# Mutations in a minibinder against a tail fiber assembly protein

The target was the tail fiber assembly protein from Enterobacteriaceae.

Target sequence: MQHCKNFTETVELTPVQQEMKDSFCFRFIHDENGVDWYILQKKFMPDSLKLMYDQNGLIIYADKDVTKLFPLNCSVVEFADTDIPDDFQPGKFTYSNGTIAPVQIDYVALATAERDRRMAVVTARINQLTEAQDDGDITNSELVELAALREFRTKLRRLDLTTAPDIDWPSS

Starting binder sequence: MTFSFRDKRISDFSDDDLEALMKADFEGYDVRANLVTLANGNRRAIFQFYKDGELEYSTFILDPSR

Predicted complex (target, then binder):
Amino acid sequence: MQHCKNFTETVELTPVQQEMKDSFCFRFIHDENGVDWYILQKKFMPDSLKLMYDQNGLIIYADKDVTKLFPLNCSVVEFADTDIPDDFQPGKFTYSNGTIAPVQIDYVALATAERDRRMAVVTARINQLTEAQDDGDITNSELVELAALREFRTKLRRLDLTTAPDIDWPSS
Amino acid sequence: MTFSFRDKRISDFSDDDLEALMKADFEGYDVRANLVTLANGNRRAIFQFYKDGELEYSTFILDPSR
């Protein structure tokens, strides 16, 4: 089972490598041991699944054809089909120490990001209407909107996000 | 120019990629291209350079947001 870690771009090219870069736009990368990717890729088993994972351990690509990988700033590890979770999907799983596991979902963090997104949208509209009010250029329907948006923003601010993912999102 | 690899469109390749493909054909490589979409949404074109039926190189990384 091959595991090649922490590929970076090769900057000090041999004359042959430089010619290939200049002639055909080839790029060269090497693993943390300084071994070139085109050498390493030949060492993988043909029938294994090759997992390409980023610096956080997130598996961002998987293929049995190792030549489809170009693991710049990534690592590559191979697994037999029998060792792959049935529900495996790139982008939804991590690799660490021989283990393929689902991404841990931080529901409070997700809810916080969504609340912050909604807060930004409503605040921008409130600011626009408040500027119109200050200019004496606000309609009665816009005053009703402004009051509703302020109430909505207060509801967003007061949400108990510790109940994520079961959040009762207010309607605007 | 119409440039056809299986399941690929000419718009999936940059002008630099197309020039490299034409040069590689001139130098006697049999070139295959694969478009790969990573889980983060980034797209890469991977070129496989065969000579005498053997894979000699596989490279070129493209950022489709050019």

All structures and binding effects were predicted by computation, and none was measured experimentally.

## V to Y at position 36 and T to V at position 59

These mutations, in the binder's first and third strands, were computed to be unfavorable. Neither the start nor the variant could be placed reliably on the target, so contacts offered no explanation. The start remained the current lead.

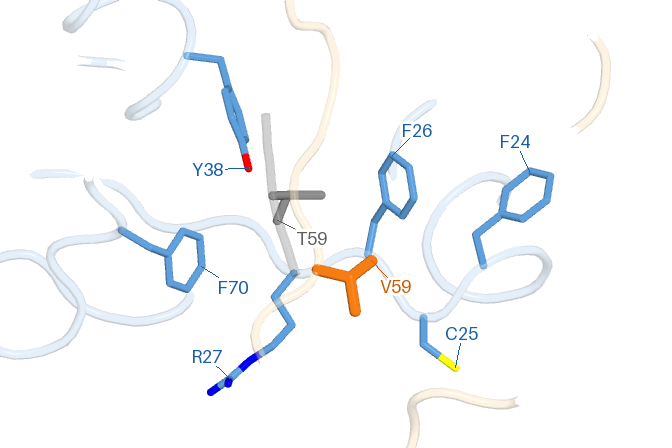
T to V at position 59 near target F26, R27 and Y38, with the old side chain gray, the new one orange and target residues blue. In every panel, a dashed line is a polar contact in that particular model; some don't hold up in repeat predictions, and the text doesn't count them.

## D to A at position 16, Q to N at position 48 and Y to I at position 57

Predicted affinity was much higher, and this variant became the current lead. A well-defined complex emerged, in which N48 on the second strand hydrogen-bonded to the backbone of target T67, and I57 on the third lay against the hydrophobic target M20. A16, in the binder's first helix, made no lasting contact. The strand mutations seemed the likelier contributors, although none was tested alone.

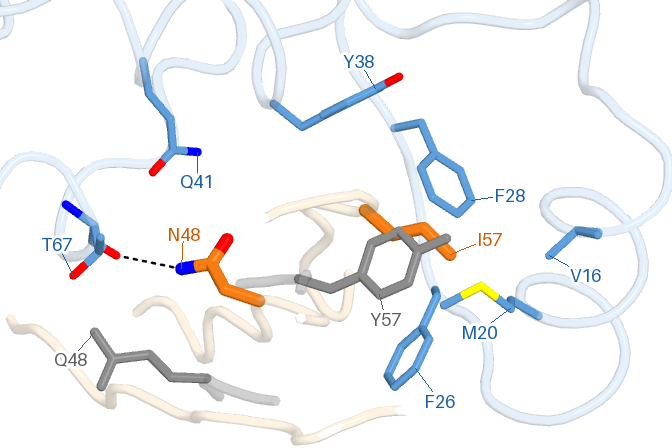
Y to I at position 57 and Q to N at position 48, with target M20 and T67.

## I to M at position 46, L to Y at position 55, E to D at position 56 and S to A at position 58

The combination was computed to be strongly unfavorable. Binder L55 had rested against target Y38, Q41 and K42, whereas tyrosine found no steady partner. Alanine at 58 lacked the hydroxyl to bond with target Q41. Although M46 kept the isoleucine's partners, the binder shifted and its E54 lost a salt bridge to target K42.

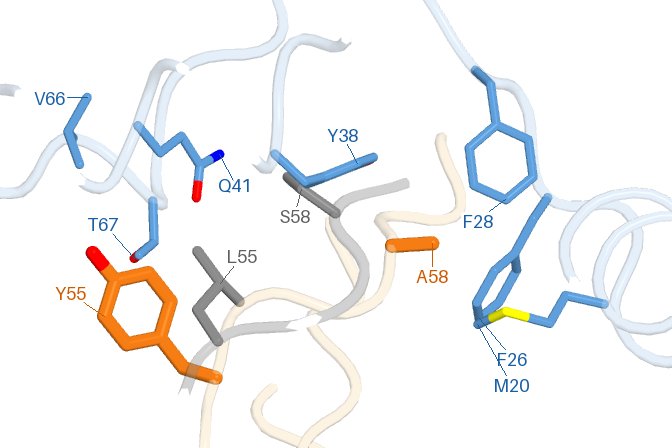
S to A at position 58 and L to Y at position 55, with target Y38 and Q41.

## E to T at position 54 and I to V at position 57

Predicted affinity was much lower, and no reliable binding mode remained. Threonine removed the charge that had paired with target K42, while valine shortened the side chain against target M20. Either loss on the third strand could have been responsible.

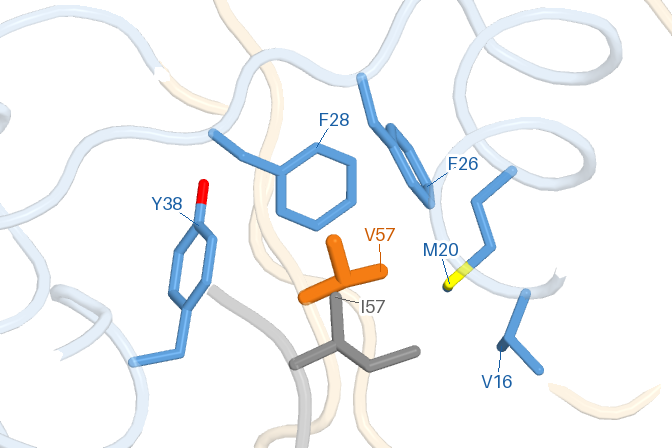
I to V at position 57, with target M20, F26 and F28.

## V to Q at position 36 and L to W at position 55

This pair was computed to be highly unfavorable and left the binder's placement uncertain. Glutamine put a polar group where valine had met target Y61 and K68. Tryptophan may have been too bulky for the leucine's site beside target Y38, Q41 and K42.

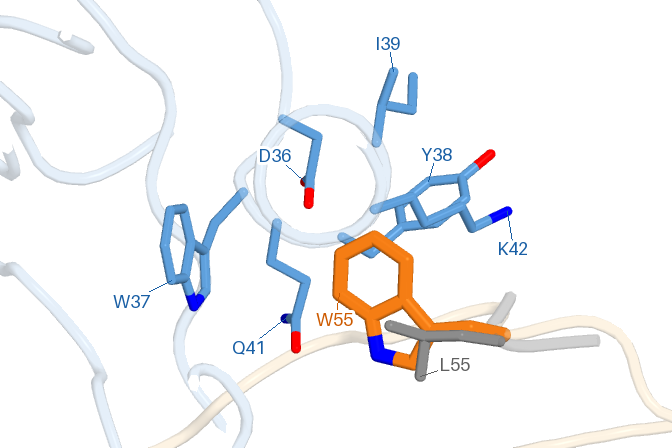
L to W at position 55, overlaid on the lead's pose beside target Y38, Q41 and K42.

## S to T at position 4 and I to Y at position 57

The variant had lower predicted affinity. The restored tyrosine reached target F26 and F28 as well as M20, but binder E54 lost its salt bridge to target K42, and L55 its packing there. Since loop position 4 had no stable target contact, the tyrosine was the probable cause, perhaps gaining aromatic contacts at its neighbors' expense.

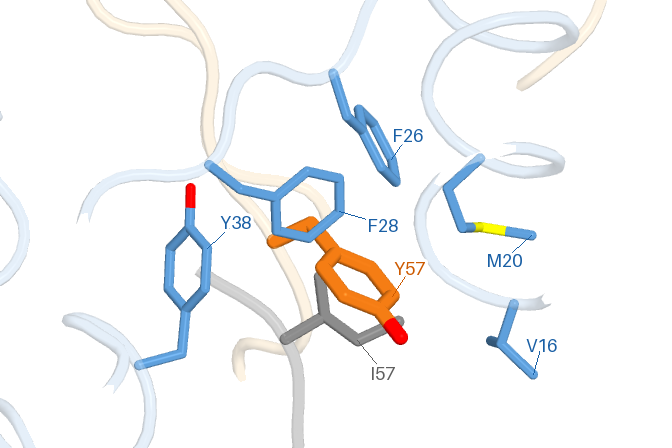
I to Y at position 57, with target M20, F26 and F28.

## L to H at position 55, E to W at position 56, I to W at position 57 and T to Q at position 59

Predicted affinity was far lower with this rebuilt third strand. Binder H55 hydrogen-bonded to target Q41, Q59 bonded to the backbone of target F24, and W57 spread over target M20, F26 and Y38. However, the binder moved, separating I46 from target L69 and F70, and F47 from target F26. The new interactions apparently could not replace that hydrophobic packing.

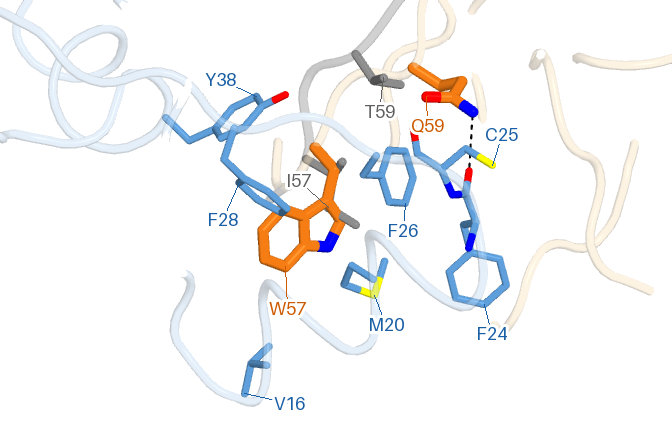
I to W at position 57 and T to Q at position 59 near target M20, F24 and F26, with the lead overlaid on the variant's pose.

## L to F at position 38, N to V at position 48 and Y to A at position 50

These mutations were computed to be very unfavorable, with no dependable complex. Binder L38 had fitted against target M52 and Y61, where a rigid ring may have crowded. Valine could not supply the asparagine's hydrogen bond to target T67, a residue that binder Y50 had only grazed.

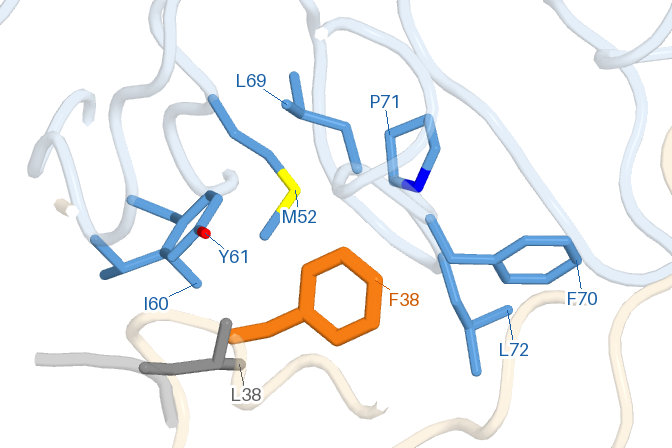
L to F at position 38, overlaid on the lead's pose beside target M52 and Y61.

## T to A at position 59 and F to M at position 60

Predicted affinity was higher, and both mutations entered the current lead. Alanine gave up a hydrogen bond to the backbone of target R27 but stayed against target F26 and F28. Methionine kept its own backbone pairing with R27 and the packing with target F70 and L72, while binder I57 gained target F28. A smaller side chain beside a more flexible one may have let the strand settle among these rings.

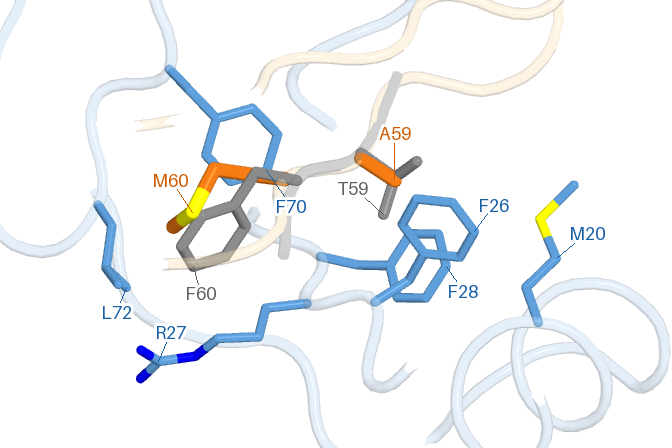
F to M at position 60 and T to A at position 59, with target F26, R27, F28 and F70.

## A to D at position 39, I to F at position 46, F to L at position 47 and L to P at position 55

The set was computed to be strongly unfavorable, and the binder no longer docked convincingly. Aspartate charged a loop residue that had lain against target I60 and P90. Positions 46 and 47, which had covered target K68 to F70 and F26 respectively, changed shape. Proline may also have distorted the backbone that bonded to target K42.

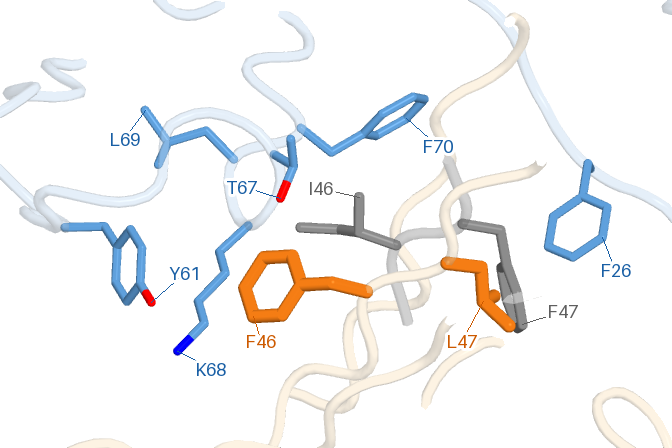
I to F at position 46 and F to L at position 47, with target F26, L69 and F70.

## F to W at position 5, Y to H at position 29, F to P at position 49 and I to A at position 57

Here predicted affinity was lower. Binder loop residues W5 and H29 made new interactions with target F24, and P49 still met target M20 and F26. The short A57, however, no longer reached target F28, and L55 lost its packing against target K42. These third-strand losses may have outweighed the loop gains.

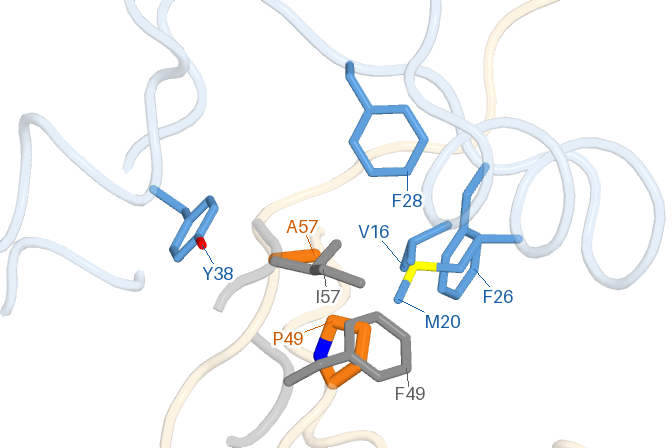
I to A at position 57 and F to P at position 49, with target M20, F26 and F28.

## F to W at position 26, V to W at position 36, E to Y at position 56 and M to W at position 60

These large aromatic residues were computed to be highly unfavorable, leaving no clear binding mode. Binder F26 had contacted target F24 and F26, V36 had met target Y61, and M60 had met target F70 and L72. Overfilling any of these sites was plausible.

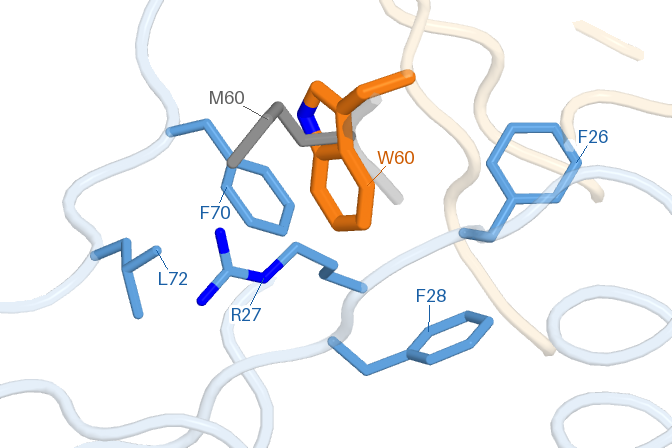
M to W at position 60, overlaid on the lead's pose beside target R27, F70 and L72.

## D to I at position 25, N to T at position 48, F to I at position 49 and I to F at position 57

Much lower predicted affinity followed. Binder I25, in the helix, gained target F24, but T48 lost the hydrogen bond to target T67, and I49 only brushed target M20 and F26. F57 met target V16 and Q17 but left F28. Poorer coverage of the target's aromatic patch was a likely cost.

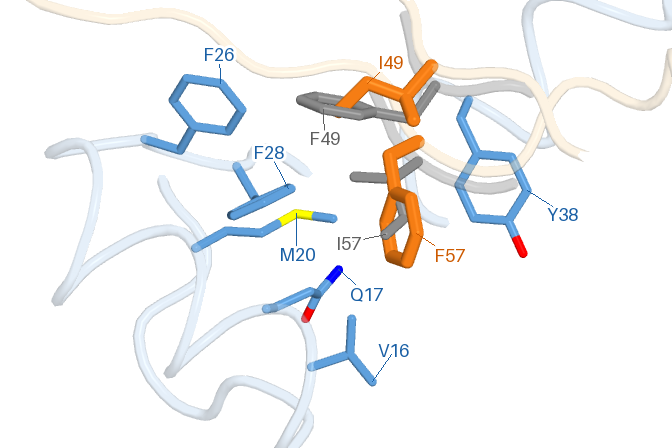
I to F at position 57 and F to I at position 49, with target V16, M20 and F26.

## V to R at position 36, L to E at position 55 and A to F at position 59

The variant was computed to be very unfavorable and could not be positioned with confidence. Charged side chains replaced hydrophobic ones that had faced target Y61 and Y38. Phenylalanine may also have lacked room where alanine had fitted against target F26 and F28.

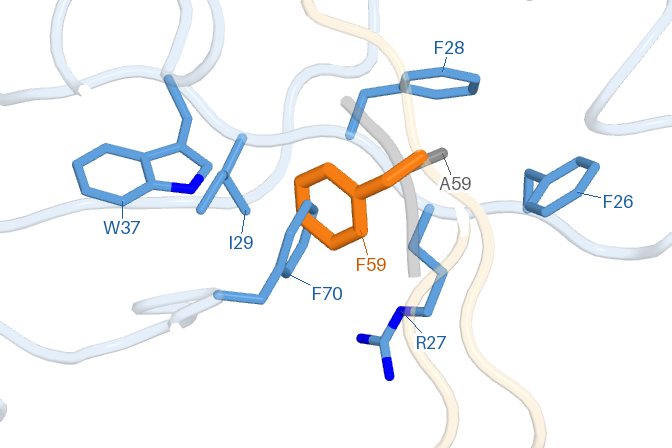
A to F at position 59, overlaid on the lead's pose beside target F26 and F28.

## F to M at position 3 and N to Q at position 48

Predicted affinity was essentially unchanged, and the current lead was kept. The longer amide preserved the bond to target T67 and added another to target Q41. Possibly offsetting this, binder M3 only skimmed target F24, and L55 lost its packing against target K42.

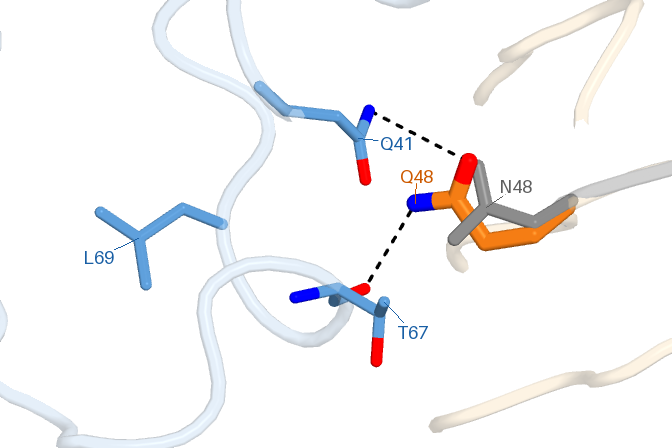
N to Q at position 48, with target Q41 and T67.

## D to E at position 25, F to L at position 26, I to R at position 46 and A to V at position 59

Predicted affinity was far lower, with no trustworthy placement. Arginine brought positive charge to a site beside target K68 and the hydrophobic L69 and F70, probably a poor match. Leucine also removed a ring that had faced target F24 and F26, and valine added bulk near target F28.

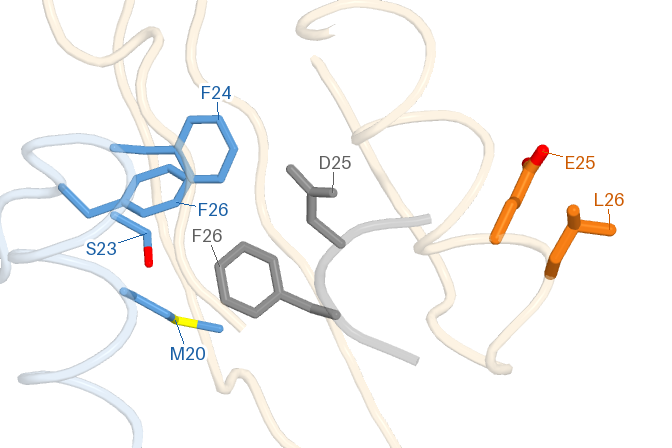
F to L at position 26 and D to E at position 25, overlaid on the lead's pose beside target F24 and F26.

## N to Y at position 34 and I to L at position 61

This pair was computed to be roughly neutral and was not retained. On the first strand, Y34 touched target T67 as well as K68, and on the third, L61 touched target C25 as well as F26. The extra packing brought no evident predicted benefit.

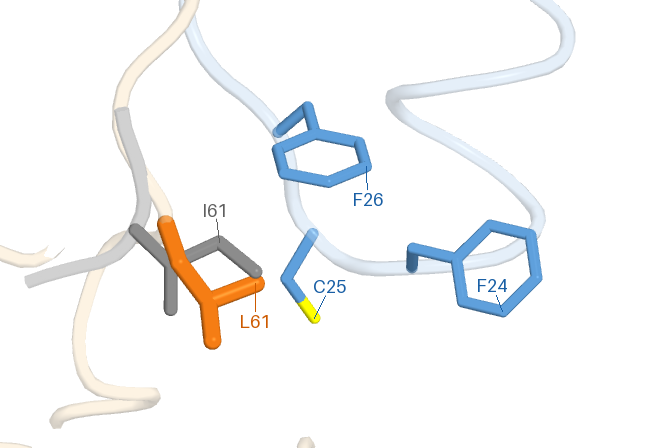
I to L at position 61, with target C25 and F26.

## L to Y at position 55 and A to P at position 59

Together these were computed to be strongly unfavorable. Binder Y55 lacked the backbone hydrogen bond to target K42, and P59 left target F26 and F28 for Y38. The binder repositioned, pulling I46 off target L69 and F70. Proline, which suits strands poorly, may have driven the rearrangement.

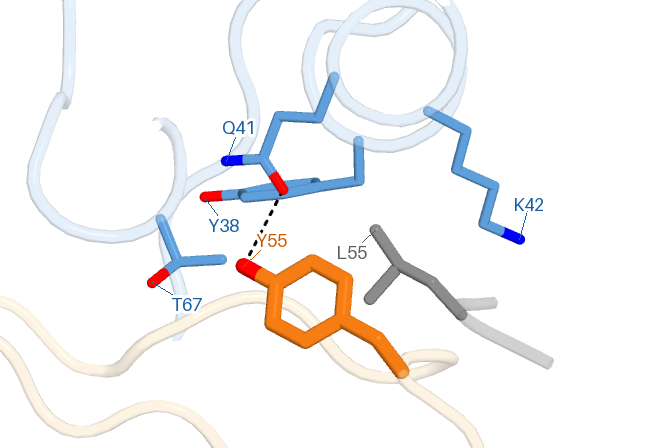
L to Y at position 55, with target Y38, Q41 and K42.

## N to H at position 34, V to T at position 36, S to G at position 58 and L to D at position 62

The combination was computed to be favorable and became the current lead. Where leucine had hardly reached target R27, aspartate formed a salt bridge. Binder H34 added a hydrogen bond to target T67, and T36, shaped like valine, stayed against target Y61. Glycine surrendered the serine's bond to target Q41, while binder I57 gained target V16. The new polar pairings plausibly helped, but no mutation was isolated.

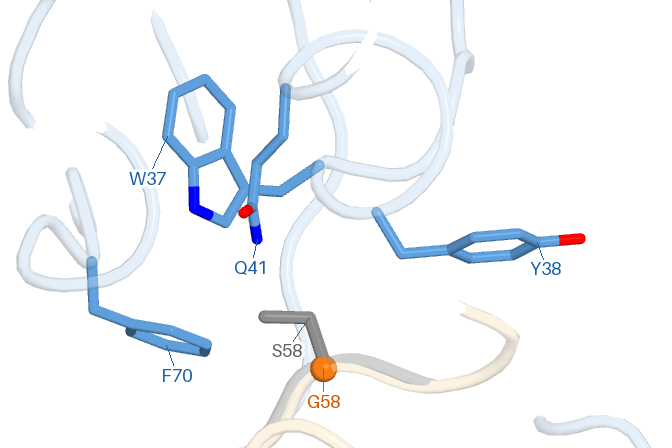
S to G at position 58, with target Y38, Q41 and F70.

## The final design and the target's preferences

This last variant was the best overall, with much higher predicted affinity than the start and a confidently modelled interface.

Final binder sequence: MTFSFRDKRISDFSDADLEALMKADFEGYDVRAHLTTLANGNRRAIFNFYKDGELEIGAMIDDPSR

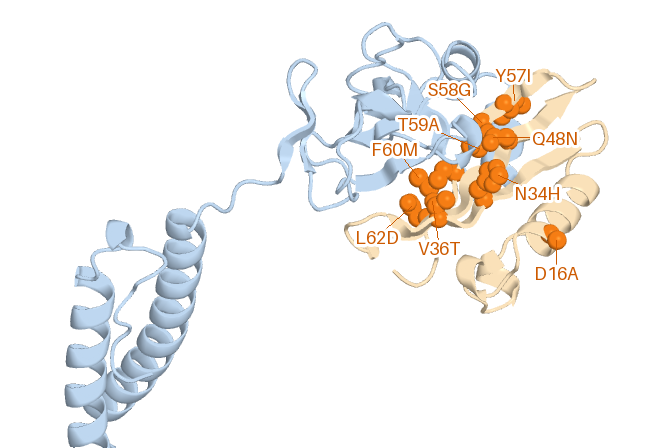
The final complex, with the target pale blue, the binder pale orange and side chains that differ from the start as orange spheres.

The predictions favored closely fitted hydrophobic side chains, though every preference was inferred from combined mutations. The target patch of M20, F24, F26 and F28 was covered by binder phenylalanines at 26, 47 and 49, together with M22, I57, I61 and a small alanine at 59. Medium-sized nonpolar residues served elsewhere: I46 and M60 against target F70, L55 against target Y38, and L38 against target M52 and Y61. Position 36 suited a compact valine or threonine.

Around this packing, the favored designs paired the backbones of binder A39 and M60 with target I60 and R27, and offered target T67 an amide at 48. The best also placed histidine at 34 beside T67 and an acid at 62 opposite R27. The predictions went against variants with large rings at 36, 38, 55, 57 or 59, charges at 36, 39, 46 or 55, a shortened side chain at 57, or proline in the contacting strands.